Client: The target is Sjogrens syndrome scleroderma autoantigen 1 from Hadesarchaea archaeon.

Target sequence: MKDIKEEQVSKIARFLLAGGKMLGVHCGKCGSPLFEREGKIVCPICGELEVGGEVRTRGSERVMEVLERKLAELAEELERESDREKIVEILEKMKGLLETLERISR

Starting minibinder: SKRDMRRLERNLVRFMRILRNRFRERVKYYDNPFEAAEEAYYETARQVLRESGIKSPFLRRILMEKMFLLYIGFLGLIN

The predicted pose of the binder on its target:
């Protein structure tokens, strides 16, 4: 198991907040989650990936399991919810998870 | 606002630091490292949310959503 450095995780957190859309694939060089930003795919650690750059999908199975479990939890919450504003919030969360799931399943 | 964004950044960076540290301490006691990561995530997210001082329901929701996304990204690092 690779040593995950504190600096690396800090960079990832900052990149997510800066508006990067996290993808379900990881950088082939360092394993960081990849982000889409302004039409480009970027690793917060290694920088912008070239067209056809190396990516990893090996983390996808566990990520898929976690996403599917969270989606099931939101579906149960949706069944119990009657407040329109909360229903919209749940649906938006489910939409985001489904988009992430689609990217990972490729 | 810029003040709100700095609060979120501080807490998200803190979340990832604590998550990493908890995972490293626990992973050797689990056969499945993803169980260690999941336990570390719940404990860290609750701690960070509680200690953030953020009272706005809107900002608390954003913090929770971002912490979950970072946890998902973290799972790829430990695979």
């Amino acid at each position: 198991m690779k040593d995950i450095k504190e600096e690396q995780v800090s960079k990832i957190a900052r990149f997510l907040l800066a508006g990067g859309k996290m993808l379900g694939v990881h950088c082939g060089k360092c394993g960081s989650p990849l982000f889409e930003r302004e039409g480009k795919i970027v690793c917060p650690i290694c920088g912008e990936l070239e067209v056809g750059g190396e990516v990893r999908t090996r983390g996808s199975e566990r990520v898929m399991e976690v996403l599917e479990r969270k989606l099931a939890e939101l579906a149960e919450e949706l069944e119990r919810e009657s407040d329109r504003e909360k229903i919209v919030e749940i649906l938006e969360k489910m939409k985001g998870l489904l988009e992430t799931l689609e990217r990972i399943s490729r | 606002s810029k003040r709100d964004m700095r609060r979120l950044e501080r807490n998200l960076v803190r979340f990832m630091r604590i998550l990493r540290n908890r995972f490293r301490e626990r992973v050797k006691y689990y056969d499945n490292p993803f169980e260690a990561a999941e336990e570390a995530y719940y404990e860290t997210a609750r701690q960070v949310l509680r200690e953030s001082g953020i009272k706005s329901p809107f900002l608390r929701r954003i913090l929770m959503e971002k912490m979950f996304l970072l946890y998902i990204g973290f799972l790829g690092l430990i695979n």

Consultant: The structures, and every verdict on whether a mutation strengthens, weakens or preserves binding, are computed rather than measured.

Client: If V13T and P33E go into the binder, is the complex more or less stable?

Consultant: Less stable, by prediction. In the starting design, our reference, V13 rests against target R14 and P33 against target M1. Both become more polar, which may weaken that packing, but the variant has no reliable pose to confirm it.

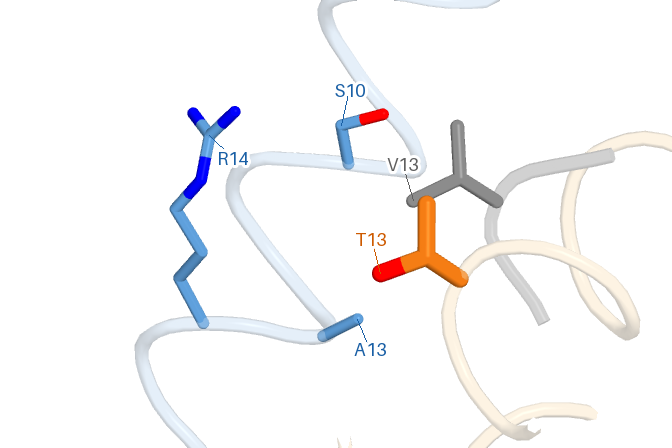
Binder V13T beside target S10, A13 and R14, with the old side chain gray, the new one orange and target residues blue. Only one of the repeated predictions is pictured each time, with dashes for its possible hydrogen bonds; the description keeps to bonds found in a majority of the models.

Client: Give a verdict on M5L with L70W: tighter, looser or the same binding?

Consultant: Looser, as modelled. Binder M5 touches target L17, while L70 nestles against target I12, A13 and L16. Tryptophan may be too bulky for that helical patch, though this design cannot be placed with confidence.

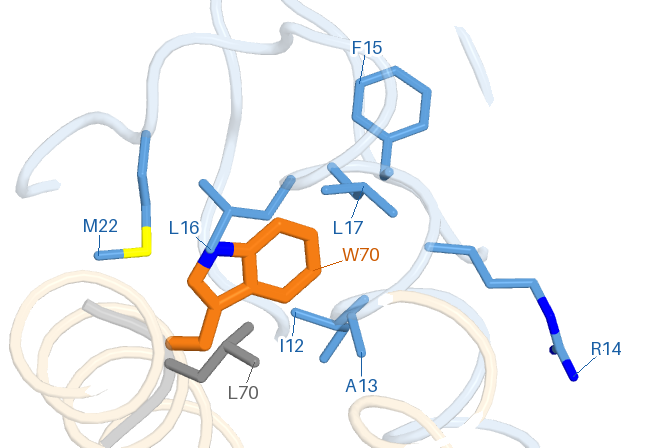
L70W laid onto the reference pose, near target I12, A13 and L16.

Client: Tell me plainly whether F34Y with F68Q helps or harms binding.

Consultant: It is predicted to help, and this design becomes the reference. On binder helix 3, F68 lies against target V66, L67, K70 and L97; glutamine trades that for a hydrogen bond to target T100. On helix 2, Y34 keeps target R62 and adds V66. Binder E38 also swaps its salt bridge with target R69 for one with K70. Either mutation could be responsible.

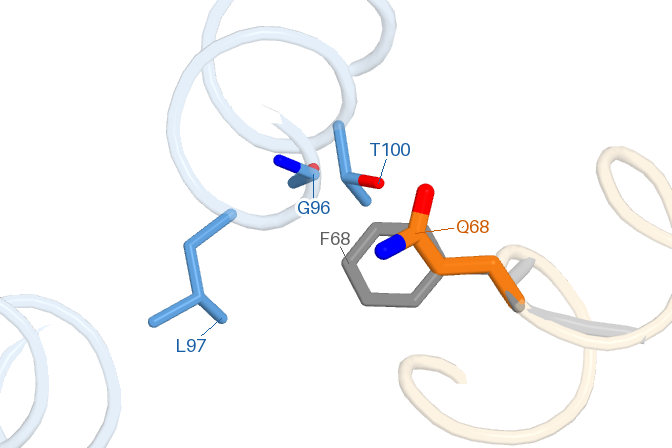
F68Q near target G96, L97 and T100, with the old binder laid onto the new pose.

Client: Is the L70Y and F74I variant predicted to be the better binder?

Consultant: No, predicted far worse, with no dependable pose. Binder L70 covers target I12, A13 and L16, and F74 covers I4 and V9. Enlarging one side chain while shrinking its neighbour plausibly spoils this hydrophobic fit.

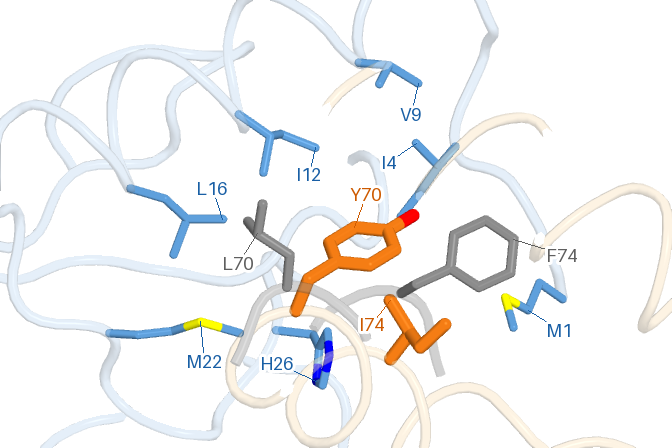
L70Y and F74I among target I4, V9, I12 and L16.

Client: Would F23Y and Q68T make the complex more or less stable?

Consultant: Less stable, computationally. Binder F23 sits on target M1, whereas tyrosine only grazes M1 and I4. T68 touches target L97 but lacks the hydrogen bond to T100, perhaps because threonine is too short.

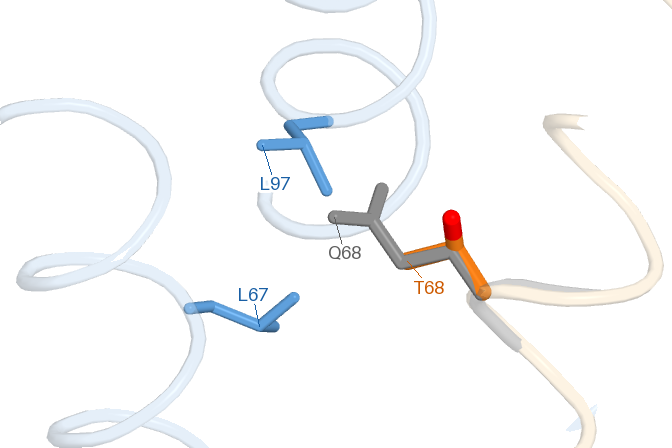
Q68T near target L67 and L97, with the old binder laid onto the new pose.

Client: Tighter, looser or the same with Y42V and L77V?

Consultant: Looser, in the prediction. Binder position 42 loses its contact with target K93, and position 77 exchanges target I4, I12, G31 and S32 for H26. The pose shifts too. Valine may lack the reach at either site.

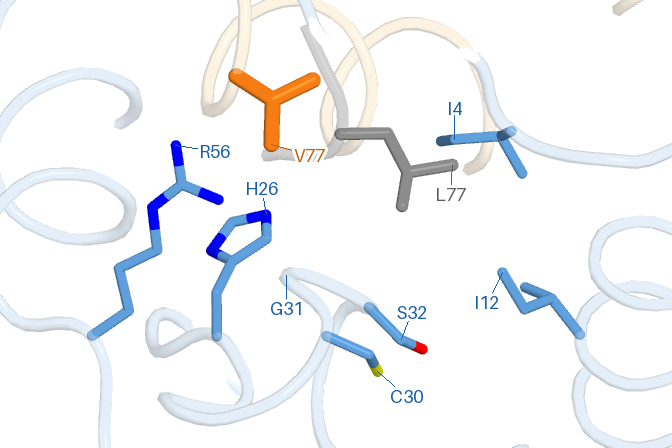
L77V with target I4, I12, H26, G31 and S32.

Client: Do R17H and V27M help or harm?

Consultant: They harm predicted binding greatly, leaving the pose uncertain. Binder R17, though close to the like-charged target R14, forms a salt bridge with target E6 and a hydrogen bond to S10. Shorter, mostly neutral histidine probably cannot do both. Binder V27 touches target M1, so that mutation may matter too.

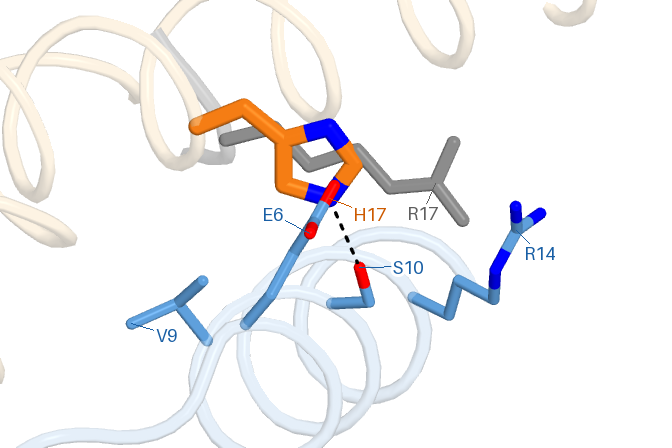
R17H with target E6, S10 and R14.

Client: Is the design with L8N and L77M expected to bind better?

Consultant: No, predicted comparable, so the reference stays. Binder position 8 only brushes target L17 either way. M77 retains target I4, I12 and S32, though not G31, suggesting that a flexible hydrophobic chain can stand in for leucine.

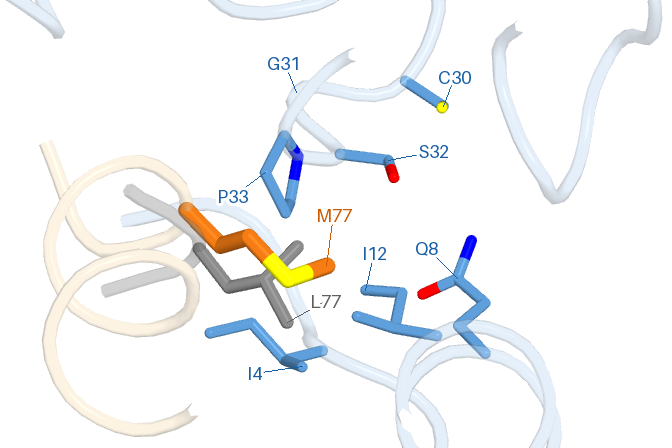
L77M with target I4, I12, G31 and S32.

Client: With L12K and L69V, is the complex more or less stable?

Consultant: Far less stable, as computed, and no trustworthy pose emerges. Binder L12 leans on target L17, and L69 on target L16 and M22. Lysine brings charge to a greasy surface and valine shortens the reach; either could explain it.

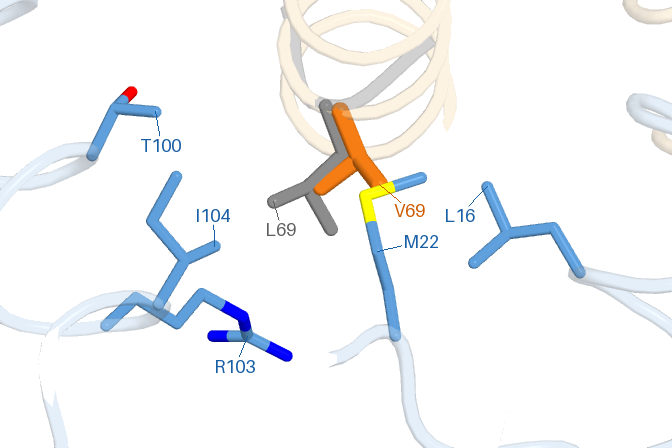
L69V laid onto the reference pose, near target L16 and M22.

Client: What is the verdict on R20Q with E35D?

Consultant: Tighter, by prediction, and both carry forward into the reference. Binder R20 stretches along target I4, K5, E6 and V9. Glutamine lies against D3 and I4 and preserves the hydrogen bond to the I4 backbone, so a positive charge seems unnecessary. Binder E35 has no steady contact, and D35 merely skims target R69. Helix 1 gains some contacts and loses others, so the improvement has no clear explanation.

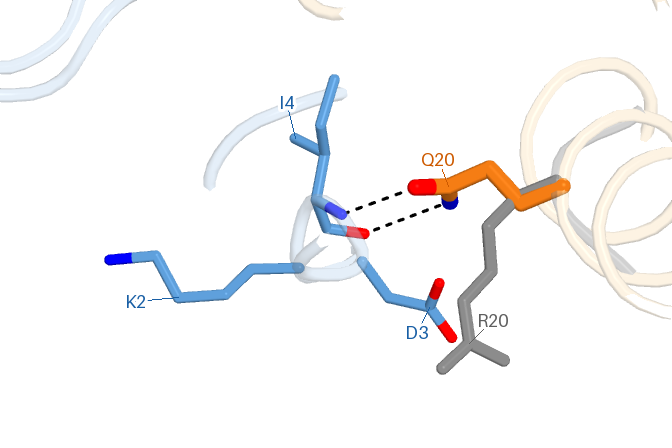
R20Q near target K2, D3 and I4, with the old binder laid onto the new pose.

Client: Plainly, do E9Q and L77V help or harm?

Consultant: They are expected to harm. Binder Q9 keeps the hydrogen bond to target S10 but, being neutral, loses the salt bridge with R14. V77 scarcely reaches target I4 and G31, which leucine contacts well. Both losses may contribute.

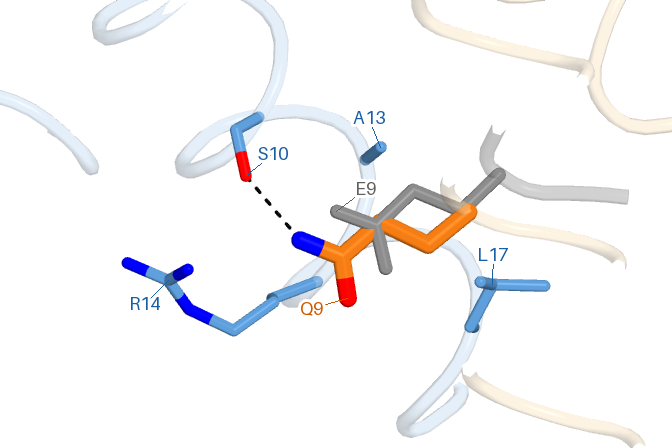
E9Q with target S10 and R14.

Client: Is the Y34F and G76S variant the better binder?

Consultant: No, predicted worse. Without its hydroxyl, binder residue 34 keeps target V66 but loses R62. S76 hydrogen-bonds to target H26, which glycine hardly touches, yet the bond from the binder's G73 backbone to H26 disappears. The new bond may simply replace an old one.

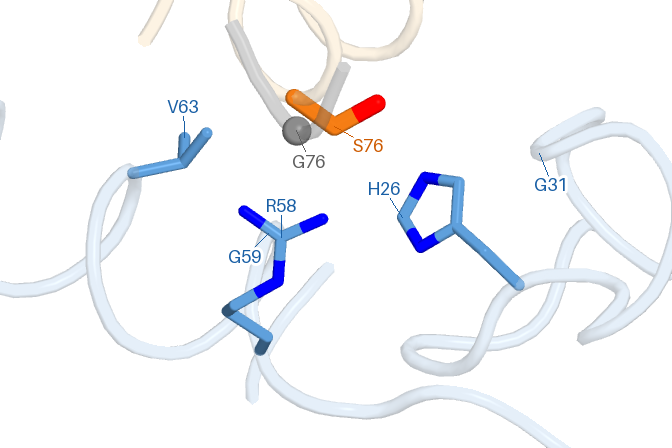
G76S with target H26, G59 and V63.

Client: If V13Y and L69S go in, does stability rise or fall?

Consultant: Predicted stability falls sharply, and the binder's placement is unclear. Its V13 fits against target E6, V9 and S10, where tyrosine may crowd. Small, polar serine probably cannot replace L69 against target L16 and M22.

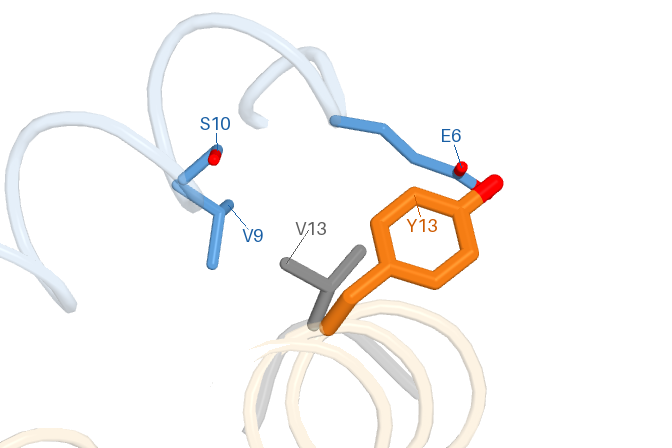
V13Y laid onto the reference pose, near target E6, V9 and S10.

Client: Tighter, looser or the same with V13D and G76D?

Consultant: Much looser, as modelled, without a credible pose. Binder D13 would put negative charge near target E6, while D76 adds a charged side chain where glycine passes close to target H26, G59 and V63. Repulsion and crowding are plausible causes.

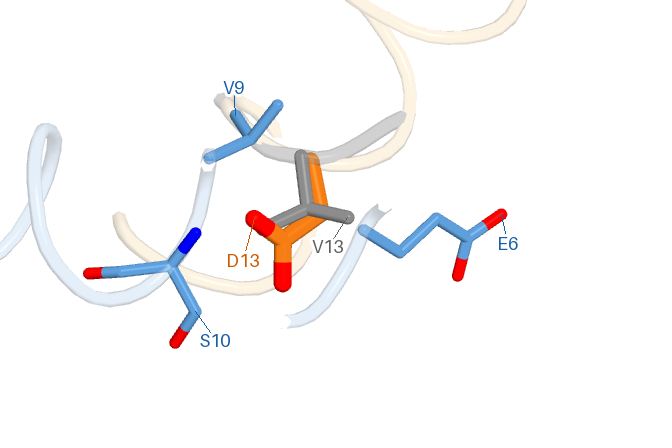
V13D laid onto the reference pose, near target E6, V9 and S10.

Client: Does E25R with G73W help or harm?

Consultant: It helps predicted binding, and this design is the new reference. Binder G73 offers only a backbone hydrogen bond to target H26. Tryptophan spreads across target I4, Q8, I12, H26, S32 and P33 and hydrogen-bonds to the G31 backbone, apparently filling vacant space. Binder position 25 has no steady contact before or after, so W73 is the likelier cause, though no design isolates it.

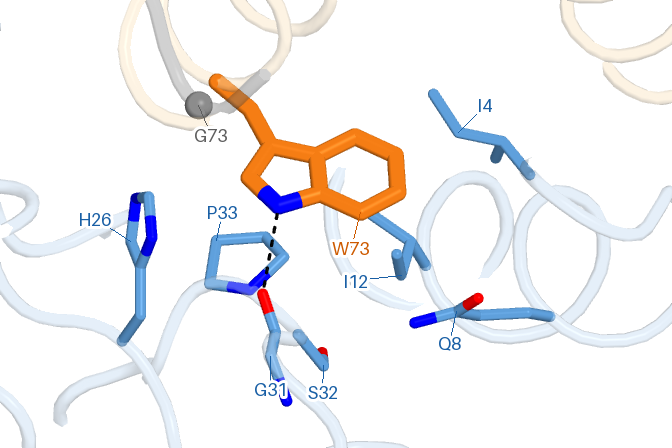
G73W with target I4, Q8, I12, H26, G31, S32 and P33.

Client: Is the design with L70W and L75R predicted to be better?

Consultant: No, predicted far worse, with no settled pose. Binder L70 now rests on target L16, and L75 lightly touches target V63 and L67. Bulk at the first site or charge beside the hydrophobic second site could be to blame.

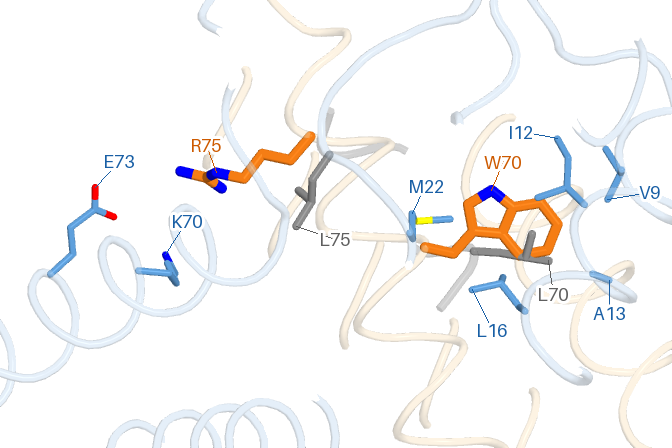
L70W and L75R with target I12, L16, M22, K70 and E73.

Client: Would F23I and N79W leave the complex more or less stable?

Consultant: Far less stable, the prediction says. Binder I23 still meets target M1, and W79 makes a backbone hydrogen bond to target R62, which asparagine only grazes. Elsewhere, binder I72, W73 and F74 lose target M22, Q8 and M1, respectively. Helix 3 may sit less well, but the contacts do not fully explain so large a drop.

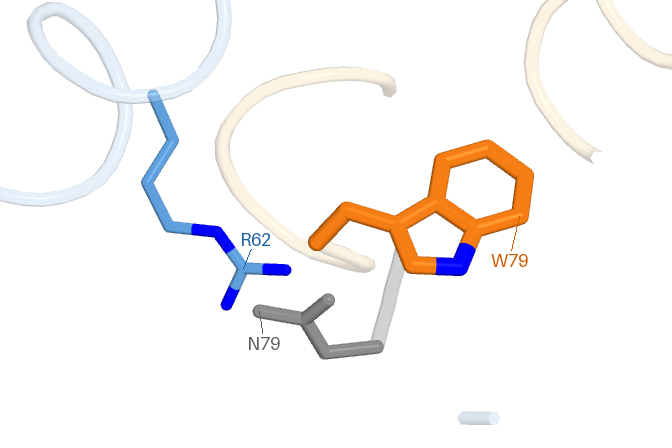
N79W beside target R62.

Client: Your verdict on F23H with L70F?

Consultant: Looser, computationally. Binder H23 loses its hold on target M1. F70 adds target V9, I12, A13 and M22 to L16, but binder K66 loses its hydrogen bond to the L16 backbone, while I72 and W73 lose target M22 and Q8. The ring may gain contacts at its neighbours' expense.

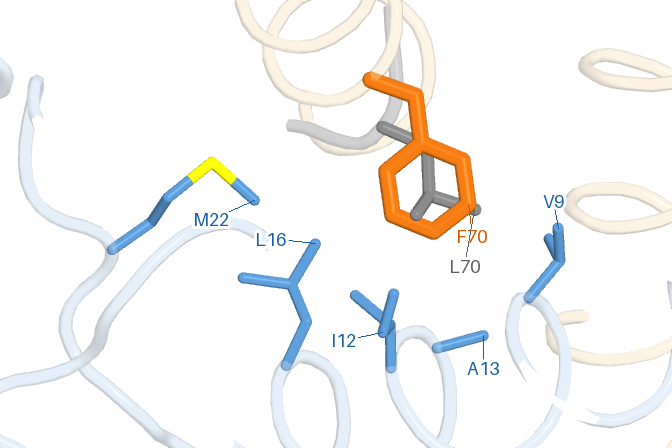
L70F with target V9, I12, A13, L16 and M22.

Client: Do L8Y and E65R help or harm?

Consultant: Neither, really, by prediction, so the reference stays. Binder Y8 lies on target L17 as leucine does. R65 replaces a salt bridge to target R103 with packing against that like charge, and binder R24 gains packing on target D3. The bridge may be dispensable, or its loss offset.

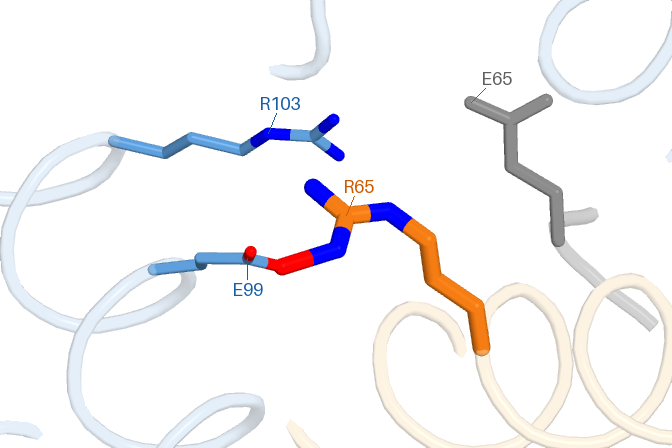
E65R with target E99 and R103.

Client: Which design comes out best overall?

Consultant: The one carrying R20Q, E25R, F34Y, E35D, F68Q and G73W. It is predicted to bind far better than the start, with a confidently modelled interface.

Its sequence: SKRDMRRLERNLVRFMRILQNRFRRRVKYYDNPYDAAEEAYYETARQVLRESGIKSPFLRRILMEKMQLLYIWFLGLIN

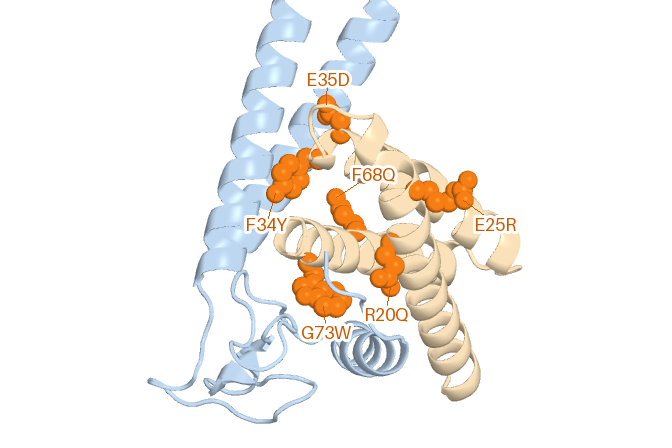
The whole final complex, with the target pale blue, the binder pale orange and side chains that differ from the start as orange spheres.

Client: What does this target want from a binder?

Consultant: The predictions favor a hydrophobic face on binder helix 3: leucines at 69 and 70 against target L16, I72 against target M22, tryptophan at 73 between target I4, I12 and the loop around G31, and F74 with leucine or methionine at 77 over target I4.

On helix 1 they favor hydrophobic L12, compact V13 and F23 over target M1. Around these, binder E9, R17 and R24 pair with target R14, E6 and D3, and Q20 bonds to the target's I4 backbone. On helix 2, tyrosine at 34 suits target R62 and V66.

Because the mutations come in pairs, individual preferences remain inferences. With that caution, the predictions disfavor aromatics at binder position 70, shorter side chains at 69 or 77, replacing V13, F23 or G76, and removing the charges at 9 or 17.